# Side-chain swaps in a minibinder against homoarginine-6-hydroxylase

The target is homoarginine-6-hydroxylase 2-ODD-C23.2 from Arabidopsis thaliana.

Target sequence: MVIYHRKVVFTYVRAKRFYHFLNIEMVTDFKSLLPVIDISPLLAKCDDFDMAEDAGVVEVVGKLDRACRDVGFFYVIGHGISDDLINKVKEMTHQFFELPYEEKLKIKITPTAGYRGYQRIGVNFTSGKQDMHEAIDCYREFKQGKHGDIGKVLEGPNQWPGNPQEYKDLMEKYIKLCTDLSRNILRGISLALGGSPYEFEGKMLRDPFWVMRIIGYPGVNQENVIGCGAHTDYGLLTLINQDDDKTALQVKNVDGDWIPAIPIPGSFICNIGDMLTILSNGVYQSTLHKVINNSPKYRVCVAFFYETNFEAEVEPLDIFKEKHPRKETSQVAKRVVYGQHLINKVLTTFANLVENS

Starting binder: SEELIKQAEWLLLEVKYLIFEARMLMEQGDLEEARRLLQEATELINKAQEIVDRALKLNPDSEEAKRLLEEVKKFIDRLEQLLEEIKN

Folding the sequences together gives this model.
């Protein structure tokens, strides 16, 4: 079930020895922990035409299937993105958020900036409650006119911090690596659902849009401060790169319990989104998660959202309808136009941001 | 250019999908349909090679185009192997 990296094995062994010392049965511990999946066998073969038959790939695919059917969240190790790059992304994000507000506001989110840029602490709400975070919103850049009148709203470049000076180049490199990693994980998920490796790279999916939220959570002296209210992610797959020494992310498991996503250094936290739920014909369900902050220390989280093509009309894929038929009483999902939904969310979020400023 | 590289990548993706389907059909014993898919894949991979060659003519230092050319040649060889296997 769990693939052990050296650090992950150390953490697991310590927890097991601690519970044994207290004379507590360890069997239920793993129901309260997210799976750890070493995807290096998948990545080694993901471009080979016979990848589906490789024993290492088959093992990873089995672990992905179990994780996605159960909690919909898992740690990814063996992903090939260097610890140095992962840490520099967080370090430079810390440096930006430490700047005076006047400096951060130079890249503030505006309609003329394509709704890209900085949002100050306290202007975001989830389910009517204030989210105690600040953020930079970034979206895939695209050529003027590519997505018609609807896409015009998001035209223009991202507003990257000029301080630290290297931020833009670092983040653009990081985004490319996350895009490639997400695509390769989705090849494993496609196999897990019983399709070819490429079912999530069809015509409406092979030129994916992406969203990045670069989030800072201020330190708090109270308990149970809402950093981000409970929600599901909209796209296909999310990669989360967060500070290693604070646990604030909570994930709702199939039993309805909130379990902590304890940071594992060098890993990504990975979860499935609403579009993957639709495309899989409901086999994999996107997962409620929230951020509850109890730490006096500032915490950074960089979330990369791998989406569909902007103009995708999303419905269950035929192969997954055939392999995983739903009961006749299941509601047939309405076709969802991804780009329209994204724009509606962007406009609603900005209107609320202006109202609450 | 970058547009040529993207076109070649999408053609190669279609080739990969066609090979996967053809191998499933070969396992099921439907060799006639598998051969048709492999022949279609061969047409697409040859087109992809022409596009990658044009991308390299425009930018000989493109590491992406160089990697694509190597991958295209690998799949051309594999398609020839699979078509030969169907004859027997």
């Amino acid at each position: 079930m769990v693939i052990y990296h050296r650090k992950v094995v150390f953490t697991y062994v310590r927890a097991k020895r601690f519970y044994h010392f207290l004379n507590i049965e360890m069997v239920t511990d793993f129901k309260s922990l997210l799976p750890v999946i070493d995807i290096s066998p998948l990545l080694a073969k993901c471009d080979d035409f016979d990848m589906a038959e490789d024993a290492g790939v088959v093992e990873v695919v089995g672990k992905l299937d179990r994780a996605c059917r159960d909690v919909g969240f898992f740690y990814v190790i063996g992903h090939g993105i260097s610890d140095d790059l992962i840490n520099k992304v967080k370090e430079m994000t810390h440096q930006f958020f430490e700047l005076p507000y006047e400096e951060k506001l130079k890249i503030k989110i505006t309609p003329t900036a394509g709704y890209r840029g900085y949002q100050r602490i306290g202007v975001n709400f989830t389910s009517g409650k204030q989210d105690m975070h600040e953020a930079i919103d970034c979206y895939r850049e695209f050529k003027q006119g590519k997505h018609g009148d609807i896409g015009k709203v998001l035209e223009g470049p991202n507003q990257w911090p000029g301080n630290p000076q290297e931020y833009k180049d670092l983040m653009e490199k990081y985004i490319k690596l996350c895009t490639d990693l997400s695509r390769n994980i989705l090849r494993g998920i496609s196999l897990a659902l019983g399709g070819s490796p490429y079912e999530f790279e069809g015509k409406m999916l092979r030129d994916p849009f992406w969203v990045m939220r670069i989030i800072g959570y201020p330190g708090v002296n109270q308990e149970n401060v809402i950093g981000c209210g409970a929600h599901t992610d909209y796209g296909l797959l999310t990669l989360i790169n967060q500070d290693d020494d604070k646990t604030a992310l909570q994930v709702k498991n199939v039993d309805g319990d909130w379990i902590p996503a304890i940071p594992i250094p060098g890993s990504f936290i990975c979860n499935i989104g609403d579009m993957l739920t639709i495309l899989s014909n409901g086999v994999y369900q996107s997962t409620l998660h929230k951020v509850i902050n109890n730490s006096p220390k500032y915490r950074v989280c960089v979330a990369f959202f791998y989406e569909t093509n902007f103009e995708a009309e999303v419905e269950p894929l035929d192969i997954f309808k055939e392999k995983h038929p739903r009961k006749e009483t299941s509601q047939v999902a309405k076709r969802v136009v991804y780009g329209q939904h994204l724009i509606n969310k962007v406009l609603t979020t900005f209107a609320n941001l202006v109202e609450n400023s | 250019s970058e547009e040529l590289i993207k076109q070649a990548e999408w053609l190669l993706l279609e080739v990969k999908y066609l090979i996967f389907e053809a191998r499933m059909l070969m396992e099921q014993g439907d060799l006639e349909e598998a051969r048709r898919l492999l022949q279609e894949a061969t047409e697409l991979i040859n087109k992809a090679q022409e596009i990658v060659d044009r991308a390299l003519k425009l930018n000989p230092d493109s590491e992406e185009a160089k990697r694509l050319l190597e991958e295209v040649k690998k799949f051309i060889d594999r398609l020839e192997q699979l078509l030969e296997e169907i004859k027997n």

All structures and binding effects described here are computed predictions, and none has been measured.

1. L13Y+F75L is predicted to weaken binding greatly. In the starting template, Leu13 on binder helix 1 lies against target Tyr198, Glu201 and Arg206, while Phe75 on helix 3 meets target Phe49. The variant cannot be placed reliably on the target. Tyrosine may be too bulky at 13, or the ring at 75 may be missed.

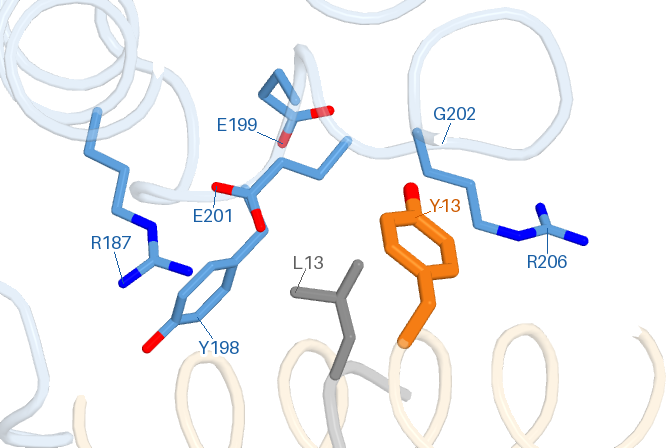
L13Y near target Tyr198, Glu201 and Arg206, with the old side chain gray, the new one orange and target residues blue. Here and below, any dashes link polar atoms that lie close in one sampled model; some don't hold up in repeat predictions, and the text doesn't count them.

2. F75L+R78I scores below the template. Binder Ile78 still touches target Phe49, as the arginine did, but Leu75 finds no lasting partner. On helix 1, binder Trp10 loses target Asp207 and binder Tyr17 loses target Tyr198. Trimming both helix 3 side chains may loosen the fit more widely.

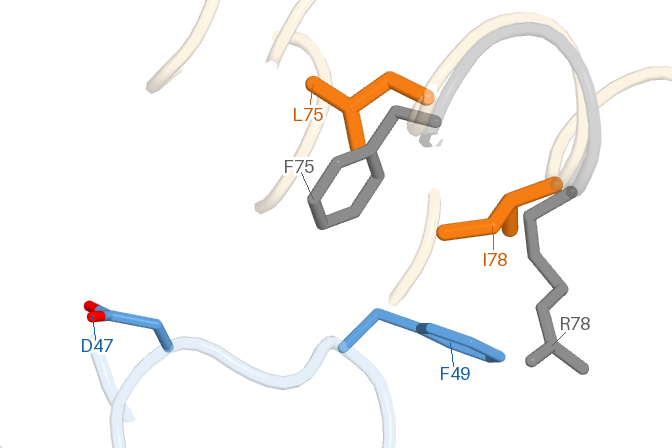
R78I and F75L with target Asp47 and Phe49.

3. F20L+F75L comes out far behind in the prediction. Binder Phe20, on helix 1, had rested on the target loop at Ser196 and Pro197, and now no dependable complex emerges. Aromatic rings stack well on proline, so leucine may be a poor substitute, though the swap at 75 could share the blame.

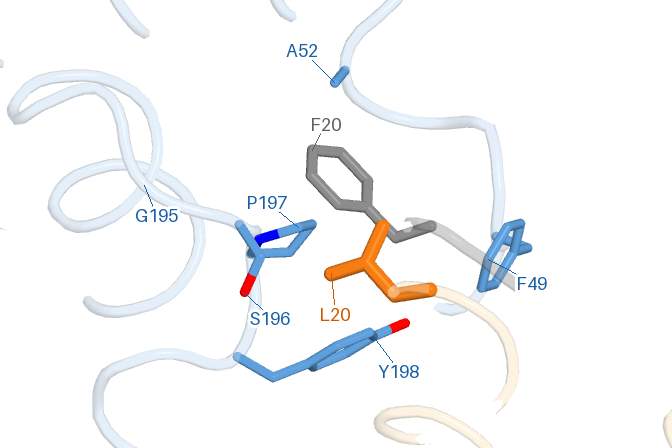
F20L beside target Gly195, Ser196, Pro197 and Tyr198.

4. I19M+F75L is predicted to strengthen binding and becomes the template. Met19 on binder helix 1 keeps the contact isoleucine had with target Phe49, while Leu75 gives up its own. Binder Arg78 gains a salt bridge to target Asp50, and binder Glu71 no longer sits near the like-charged target Asp47. The pair may allow a seating with better charge matching.

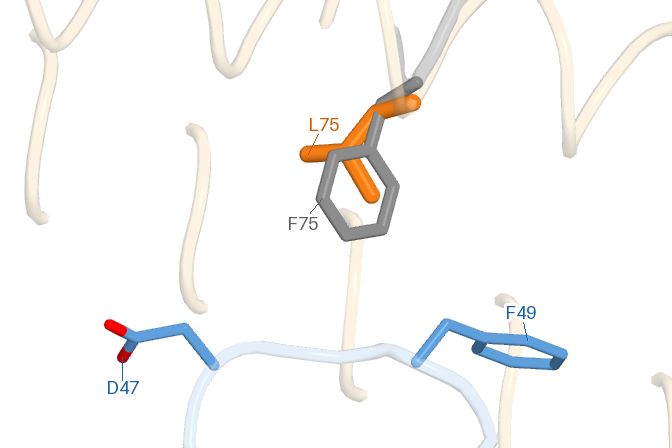
F75L with target Asp47 and Phe49.

5. K6E+M19I makes the design far less likely to bind, by the model. Lys6 on binder helix 1 had been close to target Arg140 but also salt-bridged to target Asp207. Glutamate would turn that bridge into a repulsion. This remains an inference, since the variant has no trustworthy placement and position 19 changes too.

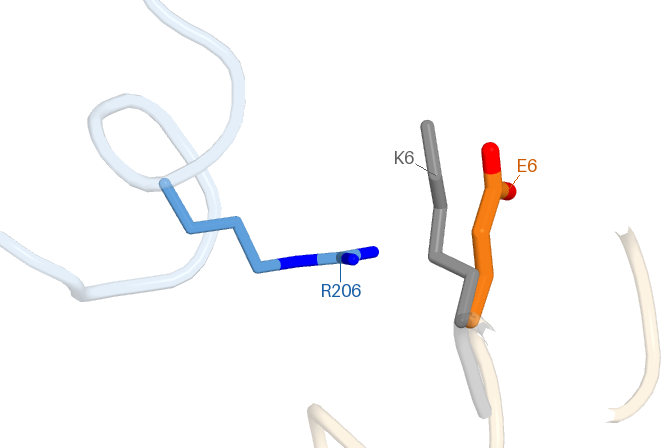
K6E near target Arg206, with the template overlaid on the variant's pose.

6. M19I+M24L is predicted to be harmful. Neither residue at 24, on binder helix 1, engages the target steadily. Binder Ile19 and Leu75 touch target Phe49, but binder Arg23 and Leu82 come off that ring, and Arg78 loses its bridge to target Asp50. The shorter, branched isoleucine may change how the binder settles around Phe49.

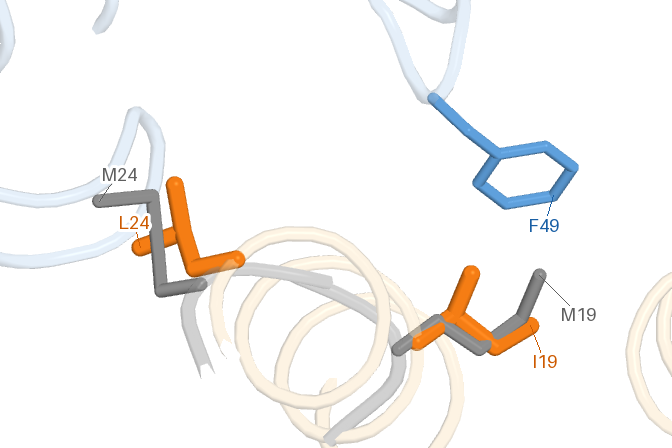
M19I and M24L with target Phe49.

7. E9D+M19I scores far below the template. Binder position 9, on helix 1, has no consistent partner before or after. Target Phe49 gains binder Leu75 but loses position 19, Arg23 and Leu82. Poorer cover of this ring is a plausible cost, though the contacts do not explain why the drop is so large.

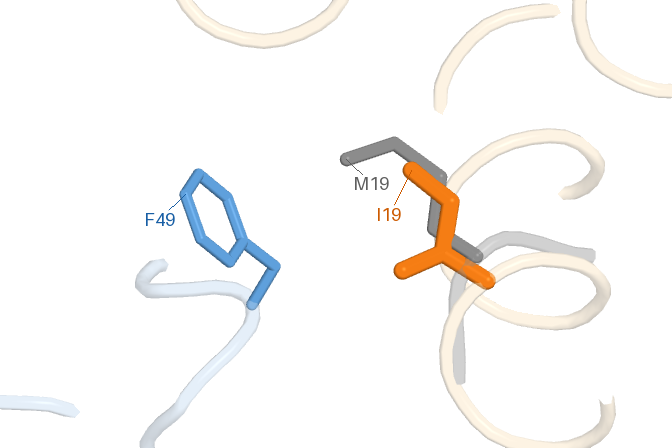
M19I beside target Phe49.

8. M19F, a single swap, comes out behind in the prediction. Binder Phe19 fails to keep methionine's contact with target Phe49, and binder Lys6 loses its salt bridge to target Asp207. Pairing aromatic rings takes suitable geometry, and a rigid ring probably cannot follow the path of a flexible methionine here.

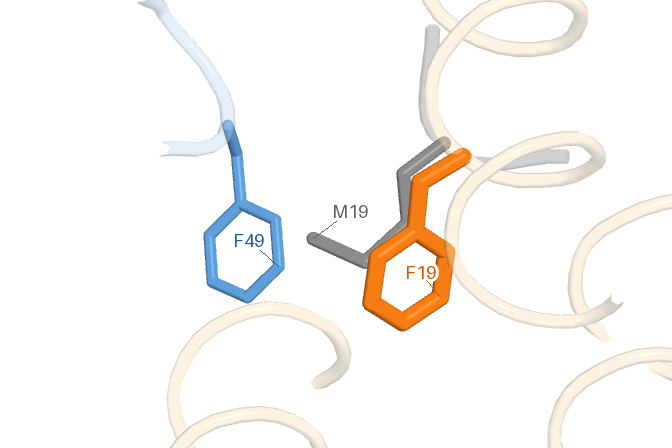
M19F beside target Phe49.

9. M19I+R67Y is predicted to weaken binding. Position 67 on binder helix 3 makes no stable contact as arginine or tyrosine. Target Phe49 again loses binder position 19, Arg23 and Leu82, and easing the repulsion between binder Lys16 and target Arg187 does not compensate. The repeated pattern suggests that this template, with Leu75, prefers methionine at 19.

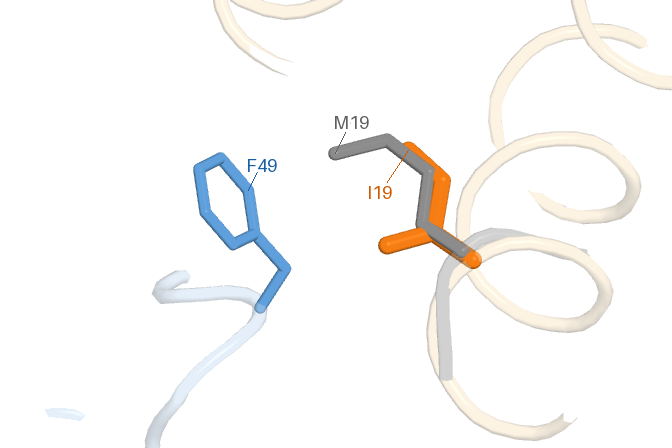
M19I with target Phe49.

10. L13I+M19I+L75A scores far above the template, and all three swaps carry forward. Binder Ile13 keeps target Tyr198 but not Glu201 or Arg206. Binder Ile19, Ala75 and Lys16 all meet target Phe49, although Arg23 and Leu82 leave it, and Lys16 adds a hydrogen bond to the backbone of target Asp47. Alanine may make room for Phe49 to settle between the helices, which could explain why isoleucine now serves at 19. No swap can be credited alone.

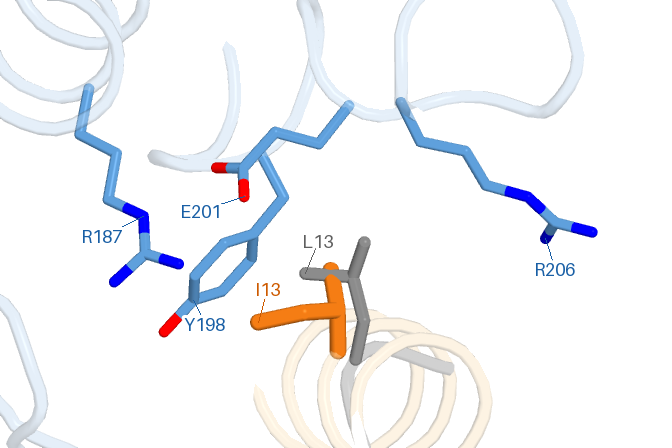
L13I among target Arg187, Tyr198, Glu201 and Arg206.

11. With I13L+M24Y+A75L, the design is much less likely to bind, by the model. Binder Ile13 had touched target Tyr198 and binder Ala75 target Phe49, while Met24 had no regular partner. The new complex is too uncertain to interpret. Undoing two of the previous swaps is a likely cause, but Tyr24 may contribute.

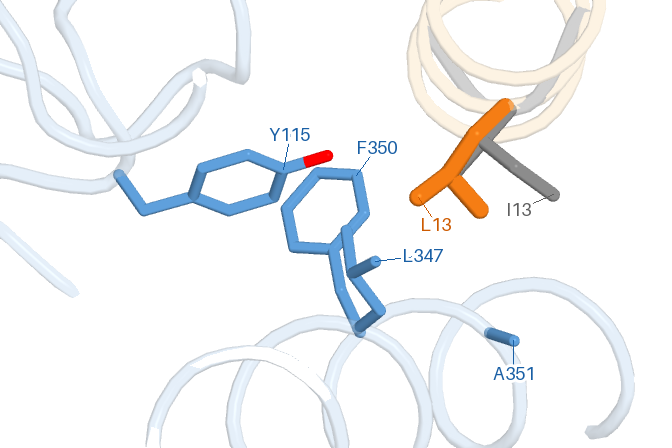
I13L with target Tyr115, Leu347, Phe350 and Ala351, the template overlaid on the variant's pose.

12. I13L+E27R+A75L is predicted to be very harmful. Arg27 on binder helix 1 turns a repulsion with target Glu53 into a salt bridge, and both leucines touch the target. However, binder Trp10 loses a hydrogen bond to the backbone of target Arg206, and binder Lys16 leaves target Phe49. The leucines may disturb the fit by more than a salt bridge can repay.

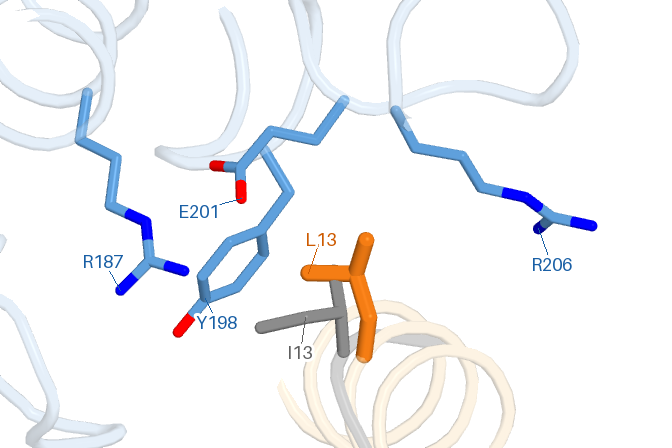
I13L among target Arg187, Tyr198, Glu201 and Arg206.

13. I13L+F20Y+A75L lands far behind in the prediction. Binder Tyr20 covers target Ser196 and Pro197 as phenylalanine did. Binder Trp10 again loses its backbone hydrogen bond, and Lys6 its bridge to target Asp207. Three rounds now share both leucines and a large drop, which points to that pair more than to the added hydroxyl.

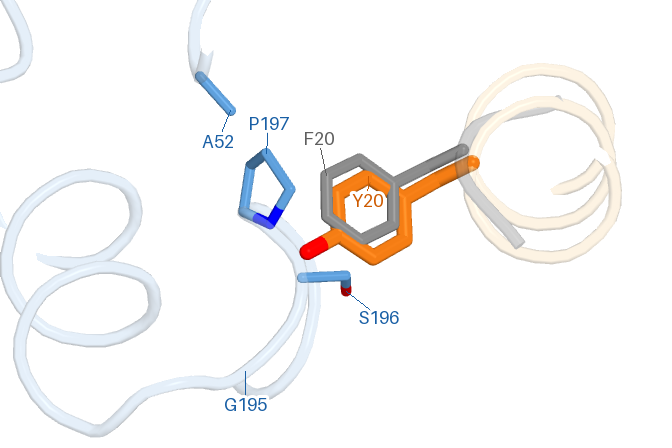
F20Y beside target Ala52, Gly195, Ser196 and Pro197.

14. E9D+E21Y comes out slightly ahead in the prediction and becomes the template. Glu21 on binder helix 1 had been near the like-charged target Glu199. Tyr21 instead hydrogen-bonds to Glu199 and the target's Ser196 backbone, and lies against target Ser196 and Ile319. Binder Tyr17 shifts from Ser196 to target Tyr198, Phe20 adds target Gly195, and Lys6 loses target Asp207. Binder Asp9 has no steady partner, so the tyrosine is the likelier contributor, though it is not tested alone.

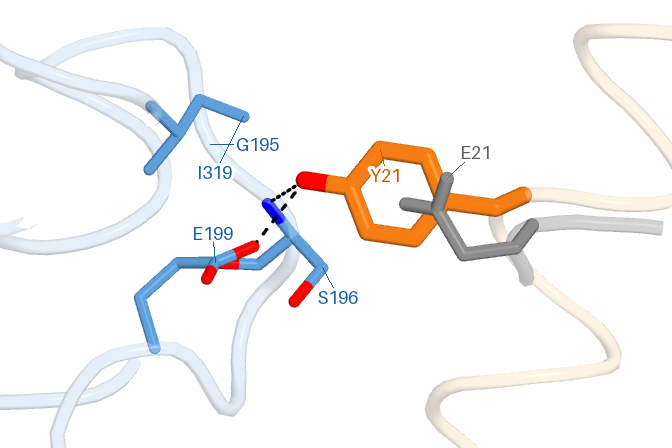
E21Y with target Gly195, Ser196, Glu199 and Ile319.

15. I13L+E14D+F20W scores slightly below the template. Binder Leu13 adds a contact with target Arg206, and Asp14 forms a salt bridge to it that Glu14 lacked. Binder Trp20 trades target Gly195 for Ala52 and Leu191. Against this, binder Tyr17 leaves target Tyr198, while Lys16 loses its hydrogen bond to target Asp47 and nears the positive target Arg187. The new contacts seem to come at the expense of existing ones.

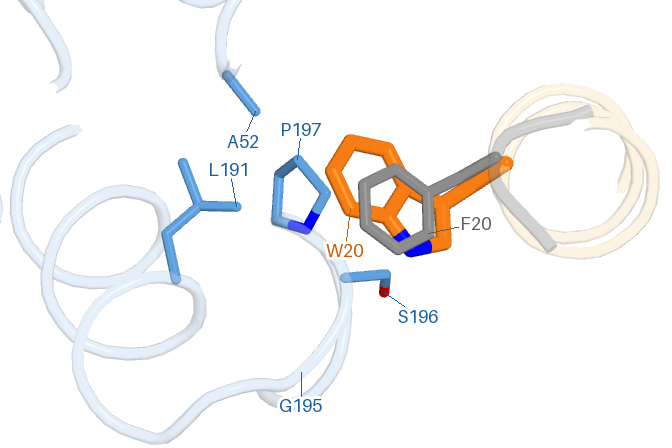
F20W beside target Ala52, Leu191, Gly195, Ser196 and Pro197.

The best design is the round 14 template, which differs from the start by E9D+L13I+E21Y+F75A. It scores far above the starting binder, and its interface is predicted with confidence.

Final binder: SEELIKQADWLLIEVKYLIFYARMLMEQGDLEEARRLLQEATELINKAQEIVDRALKLNPDSEEAKRLLEEVKKAIDRLEQLLEEIKN

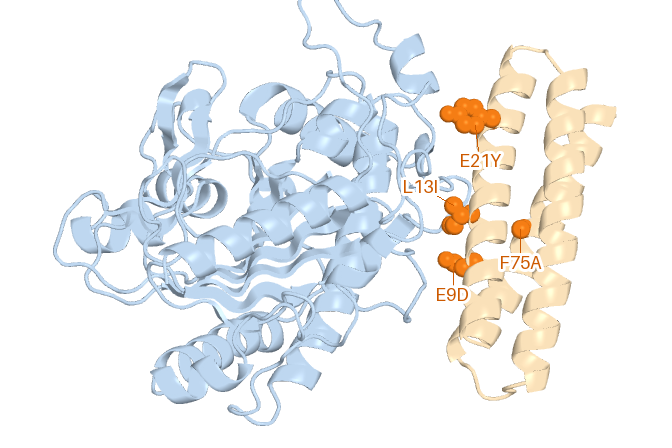
The final complex, with the target pale blue, the binder pale orange and the side chains changed from the start as orange spheres.

For this target, the predictions favor a close nonpolar fit around its Phe49, built from binder Ile19, a small Ala75 and the long side chains of Lys16 and Arg78. Positive residues suit the acidic surroundings: Lys16 hydrogen-bonds to the backbone of target Asp47, Arg78 pairs with target Asp50, and binder Arg23 with target Asp50 and Glu53.

Along binder helix 1, they favor Ile13 and Tyr17 against target Tyr198, Phe20 over target Gly195 to Pro197, and Trp10 against target Arg206 and Asp207. At binder position 21, a tyrosine that can hydrogen-bond to target Glu199 appears modestly preferable to an acid.

The predictions argue most consistently against restoring leucine at binder positions 13 and 75 together. Phe19 is also disfavored, while Tyr13, Leu20 and Glu6 are suspect but appear only alongside other swaps. Extra bulk or a new salt bridge is not expected to help if the surrounding fit suffers.